Designing a minibinder against a Desulfobacula PilZ domain-containing protein

Target, possibly a single domain of the full protein: MIDKLSIIRQILDTDEETDKKILSVLASAKCESEIKGAKIHIEDRTCSRKSIFMEAKINTGKETIFAETENISLGGVFIKTEKKIAKGEDIAIRLISPSGDEFSFISKVVRVDNEGIGVMIKTISPSHQTEFNRFVNQL

Starting binder, 68 residues in three helices: SPAAEAARLRRLAEVFMRLADRYEDALRRGDAERMGRLWIMARLVYRNVKKSQRAEFFRLLEAKVAAQ

Co-folded model of the target and the binder:
């Protein structure tokens, strides 16, 4: 059994170059495509979406769920979770960046699959909208 | 301000601990992709902790583990 302080210490002691390699591989896997022949597909939407790892606090009205984002765009977020949340449901979401910035909004669940949920942003405060747009566009 | 800096440090520690908890769960489940994502997220949080505050940050994490 691996104790939690050991896990924490391992994370803290990792060098920055390893972090960059891991992040690069994860981002590349999302956008990688087959180049042989004309099988290049890659949906521009897929490659234009940013692999942004943020904590998501989801309030469904019945429970609070902590999860992580897989990708993000100006109008929508895909959140990895094993929790079942109904398509069409309006949910409150708070995204928390690694720098501690927070973005709160109401969204509608527009896609549900085995990996998580895709949500469309419905309502966001004007100040959070400006900061969110800046954050997404800088990635 | 010193109070704002302390509050930010506590917030970062809370986020880090939730990520570490989810990393441990991903490890138990053998979910390598999720492990990698959670690892990177936790590392990014740590990189946003000022070098001068890293000892205190670790003490906050130790306290949170002990409280479980």

The site has two main parts. Target helices offer hydrophobic I7, I8, I11, L12, I22, L23 and L26, bordered by charged K4 and D19. Target loops present F53 and P98, with acidic E55 and E68 on nearby strands. All structures here are computer models, and every effect on binding is predicted from them, not measured.

Each design mutates the reference, the best binder so far, which is initially the starting sequence.

Problem 1. What does R11K/L38A/R43K/N48H do?

Solution. It is expected to hurt, and yields no reliable pose. In the reference, binder R43 hydrogen-bonds to the backbone of target I11, L12 and T14 and forms a salt bridge with D19. Lysine probably cannot reproduce that network, though no mutation can be singled out.

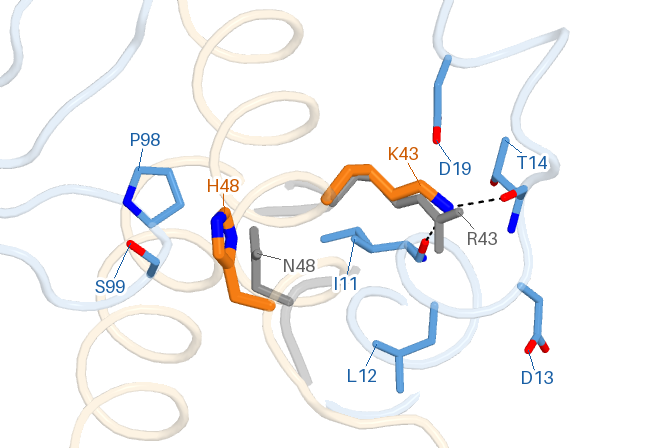
R43K and N48H near target D19 and P98, with old side chains gray, new ones orange and target residues blue. Throughout, dashed lines are the polar contacts of just the one model drawn; some don't hold up in repeat predictions, and the text doesn't count them.

Problem 2. How does V15Y/E33L/V45W/N48H fare?

Solution. This set is expected to help and becomes the reference. The binder shifts, with Y15 hydrogen-bonding to the target's F53 backbone and resting against F53 and P98, where valine only grazed E55 and I96. Binder W45 keeps target P98 and adds F135, L33 trades a salt bridge with target K30 for contact with A29, and H48 has no steady partner. Fuller coverage of the target loops may explain the joint gain.

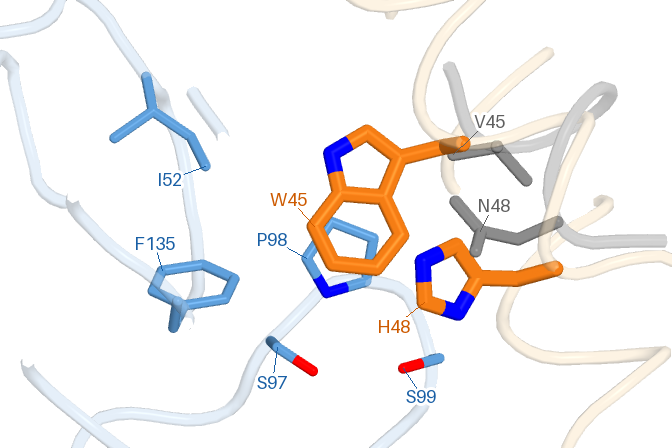
V45W and N48H beside target I52, P98, S99 and F135.

Problem 3. What follows from F58Y?

Solution. The added hydroxyl is expected to hurt. Binder F58, in helix 3, lies against target R9, whereas the tyrosine design cannot be placed with confidence. A polar tip may fit poorly there.

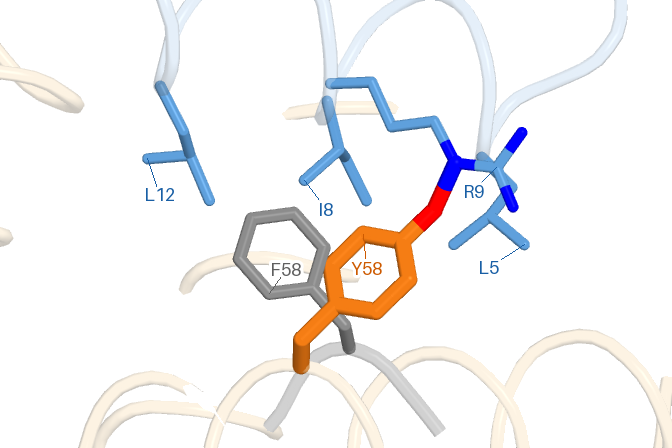
F58Y with target L5, I8, R9 and L12.

Problem 4. What about I40L?

Solution. Little change is expected, so the reference stays. Both isomers reach from binder helix 2 to target D19, I22 and L23, suggesting some tolerance of shape.

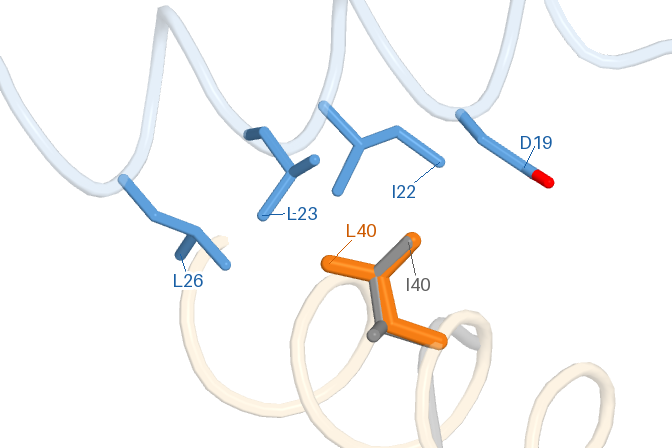
I40L among target D19, I22, L23 and L26.

Problem 5. How does L33M compare?

Solution. It is expected to be about neutral and is not kept. Methionine retains leucine's contact with target A29 and adds L26, without evident benefit.

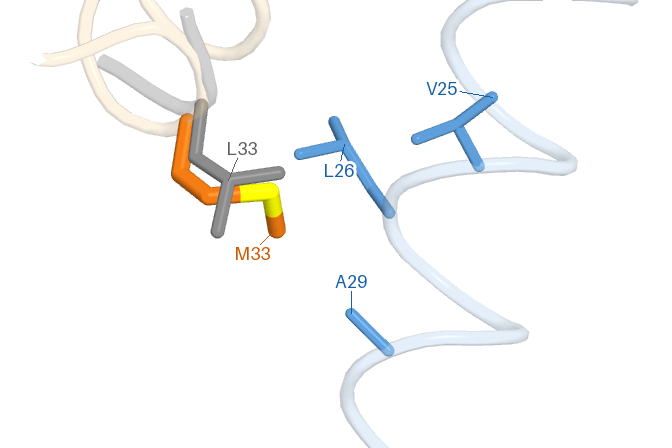
L33M beside target V25, L26 and A29.

Problem 6. What is the effect of E24A?

Solution. E24A is expected to help and is carried forward. The glutamate in binder helix 1 lies against target K4 and I7, while alanine only brushes I7. The contacts do not explain the gain.

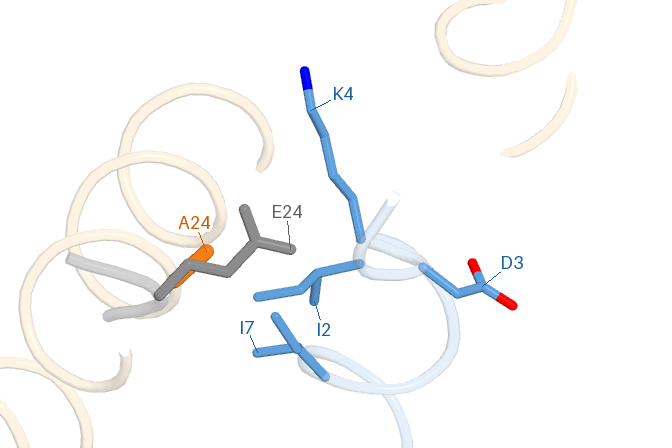
E24A near target I2, K4 and I7.

Problem 7. What happens with W45L?

Solution. Leucine is expected to hurt badly. Binder W45 spans target I52, P98 and F135, but L45 reaches only P98. The pose shifts, and binder L12 loses target P98. This reference's arrangement may depend on the broad tryptophan ring.

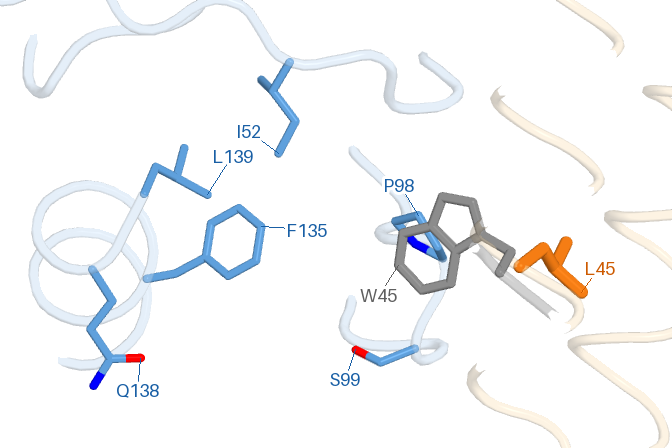
W45L with target I52, P98 and F135.

Problem 8. How does F58L fare?

Solution. It is expected to hurt greatly. Replacing the ring that rests on target R9 leaves no dependable pose. Since tyrosine also does worse, the position seems to prefer a side chain both flat and nonpolar.

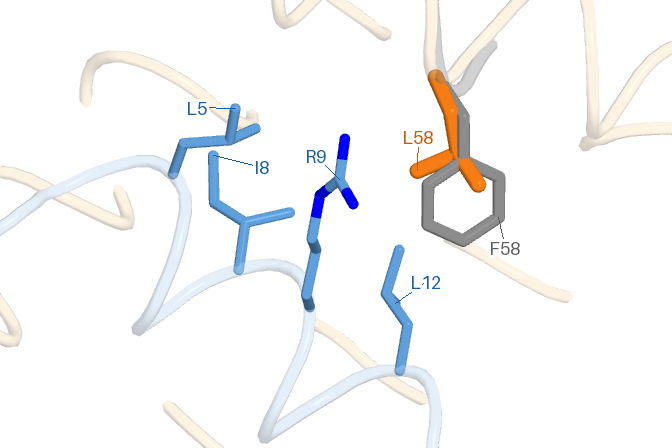
F58L beside target I8, R9 and L12.

Problem 9. What does Y15W/D21N/L38V/F58Y do?

Solution. Together they are expected to hurt severely, and the binder's placement is uncertain. The reference uses Y15 and L38 against target F53, and D21 in a salt bridge with target K4. All are altered, alongside the already unfavorable F58Y, so blame cannot be divided.

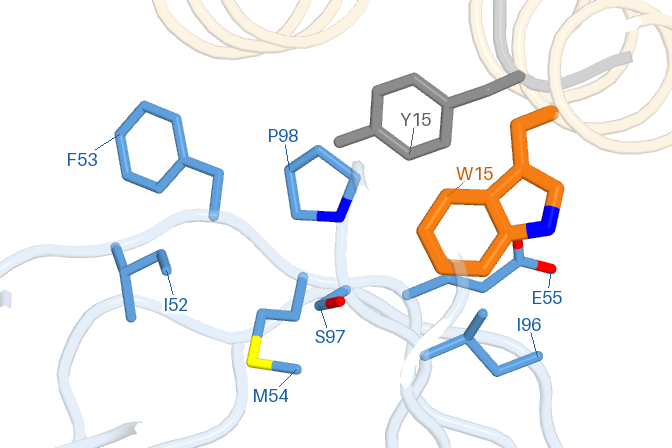
Y15W near target F53, E55, I96 and P98.

Problem 10. What about W45F?

Solution. Phenylalanine is expected to hurt sharply. No convincing pose replaces the one in which tryptophan covers target I52, P98 and F135. Aromatic character alone appears insufficient in this reference.

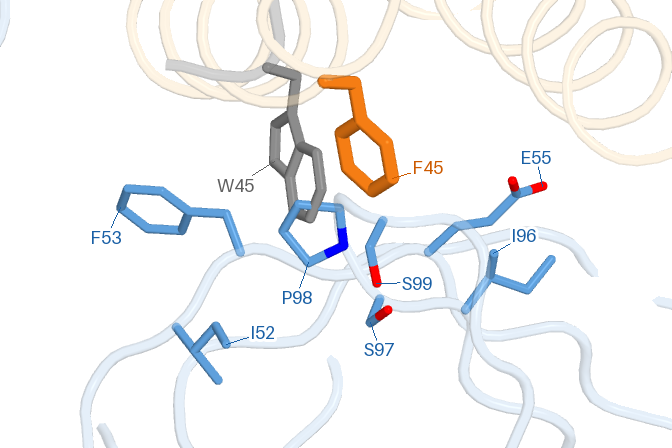
W45F with target I52, F53 and P98.

Problem 11. How does L27Q/I40V/A42D/R43Y compare?

Solution. The combination is expected to hurt greatly and gives no trustworthy pose. R43Y removes the arginine that engages the target backbone and D19, while A42D puts a charge near hydrophobic target I11 and L12. Either is a plausible cause, but neither is tested alone.

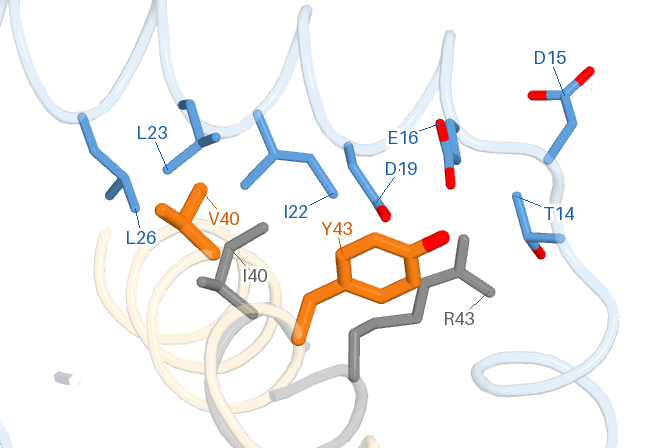
R43Y and I40V laid onto the earlier design's pose, near target T14, D19, I22 and L23.

Problem 12. What follows from Y15I/I40V/M41F?

Solution. These mutations are expected to hurt badly. In a shifted pose, binder I15 meets target E55 and I96 but lacks tyrosine's backbone hydrogen bond. Binder V40 largely withdraws from target D19, I22 and L23, and F41 exchanges target I52 for M54, E55 and E68 while keeping F53. The new contacts apparently do not repay the losses.

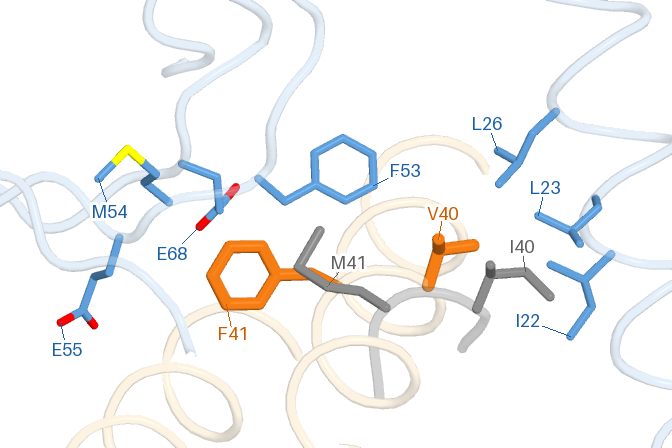
M41F and I40V with target L23, L26, F53, M54 and E68.

Problem 13. What happens with L12W/M17Q/V65Q?

Solution. This design is expected to hurt heavily, with no reliable placement. Binder L12 sits against target P98 and S99, where tryptophan may be too bulky. Binder M17 and V65 only skim target K4 and L5, so their contacts explain little.

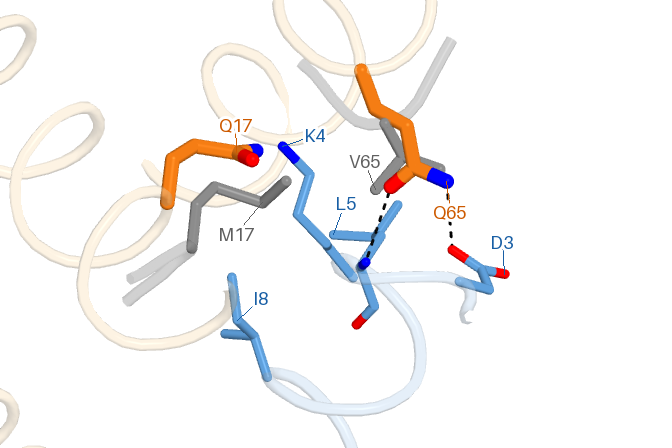
V65Q and M17Q near target K4, L5 and I8.

Problem 14. What is the effect of Y15W/W39Y/F58G?

Solution. It is expected to hurt severely, and the pose is unresolved. In the reference, W39 contacts target I11, T14, T18 and I22 and hydrogen-bonds to D19. Its replacement cannot be judged separately, because binder Y15 also loses its hydroxyl and F58 gives way to glycine, which tends to weaken helices.

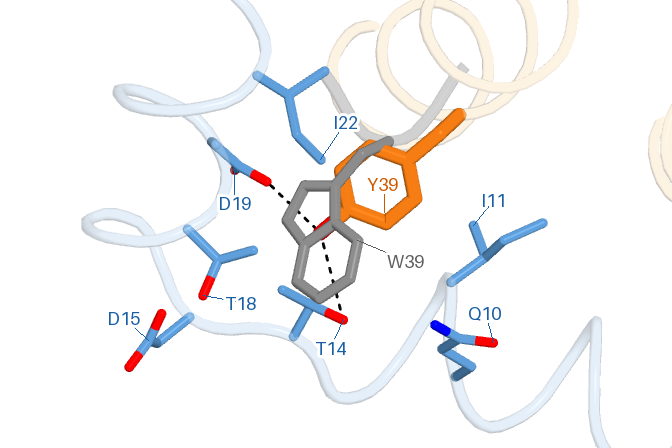
W39Y among target I11, T14, D19 and I22.

Problem 15. How does W39H fare?

Solution. Histidine is expected to help and joins the reference. It gives up target T18, keeps I11, T14, I22 and the hydrogen bond to D19, and adds a hydrogen bond to T14. A compact ring able to both donate and accept may suit this partly polar spot.

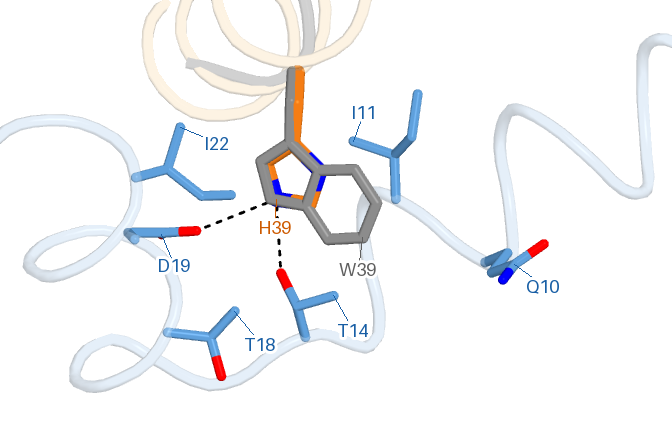
W39H among target I11, T14, T18, D19 and I22.

Problem 16. What does A20V/R37N/W45V do?

Solution. The trio is expected to help, giving a new reference. Binder V20 adds target I7 to K4 and I8. Where R37 touches only target L26, N37 also reaches I52 and F53 and hydrogen-bonds to S51. Binder V45 retains only target P98, and Y15 now hydrogen-bonds to the target's I96 backbone. Tryptophan at 45 is therefore dispensable here, perhaps because the accompanying mutations compensate.

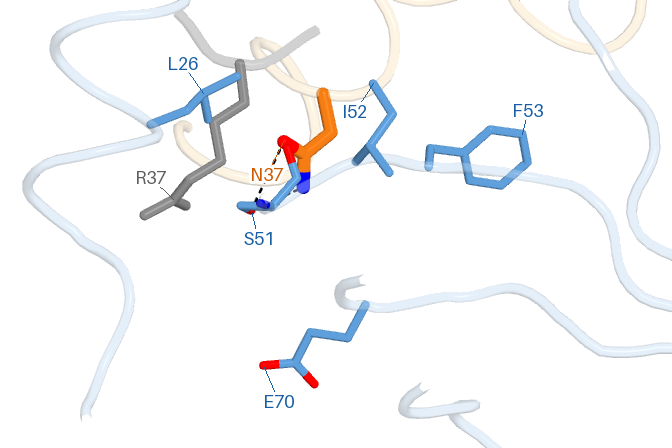
R37N with target L26, S51, I52 and F53.

Problem 17. What about Y15F?

Solution. Removing the hydroxyl is expected to hurt greatly. Phenylalanine keeps target P98 and meets E55, but loses G100 and the I96 backbone hydrogen bond. Binder N37 also loses its bond to target S51, suggesting that the hydroxyl helps position the wider interface.

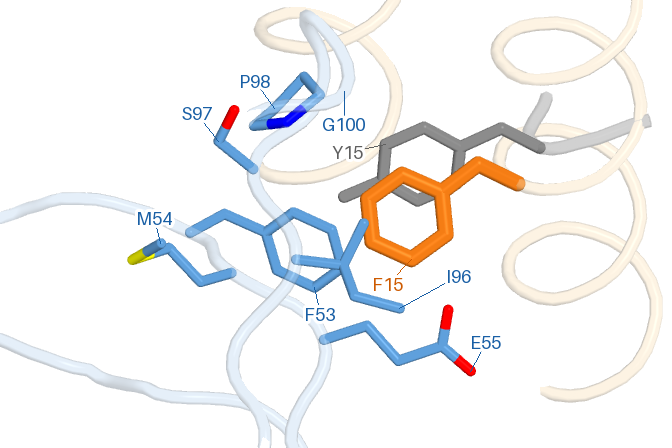
Y15F beside target E55, I96, P98 and G100.

Problem 18. How does Y15T/I40L/A42M compare?

Solution. It is expected to hurt badly. Binder T15 loses the bond to target I96 and scarcely reaches P98. Binder L40 swaps target I52 for L26, and M42, like alanine, touches target I11. The earlier neutral I40L and costly Y15F point toward position 15, though A42M may contribute.

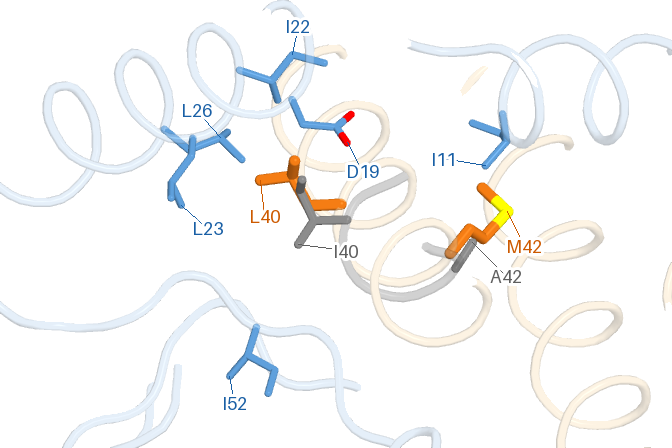
I40L and A42M near target I11, D19, L23, L26 and I52.

The best binder is design 16, which is predicted to be far better than the start and has a confidently modelled interface. It carries V15Y/A20V/E24A/E33L/R37N/W39H/N48H, with position 45 back at valine.

Final sequence: SPAAEAARLRRLAEYFMRLVDRYADALRRGDALRMGNLHIMARLVYRHVKKSQRAEFFRLLEAKVAAQ

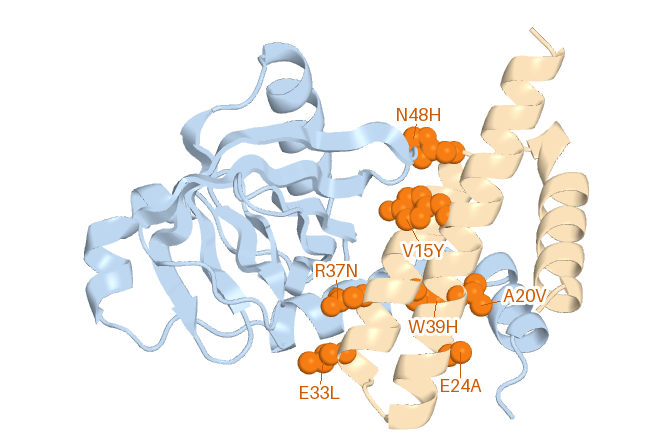
The final complex, with the target pale blue, the binder pale orange and side chains that differ from the start as orange spheres.

Against the target's loops, the predictions favor tyrosine at binder position 15, its ring on target P98 and its hydroxyl bonded to the backbone. Binder N37 reaches target S51, though its support comes only from a combined change. Along the target's helices, they favor a small hydrogen-bonding ring at binder 39, phenylalanine at 58, isoleucine or leucine at 40, and alanine over glutamate at 24. The best model also keeps binder F16 and V20 on target I8, binder R43 on the target backbone and D19, and salt bridges from binder D21 to target K4 and from binder R22 to target E55 and E68.

The predictions argue against removing the hydroxyl at binder 15 or putting tyrosine or leucine at 58. Less directly, they discourage replacing R43, shortening I40 or placing a charge at 42. Position 45 depends on context: leucine and phenylalanine are poor lone substitutes for tryptophan, yet valine serves alongside V20 and N37.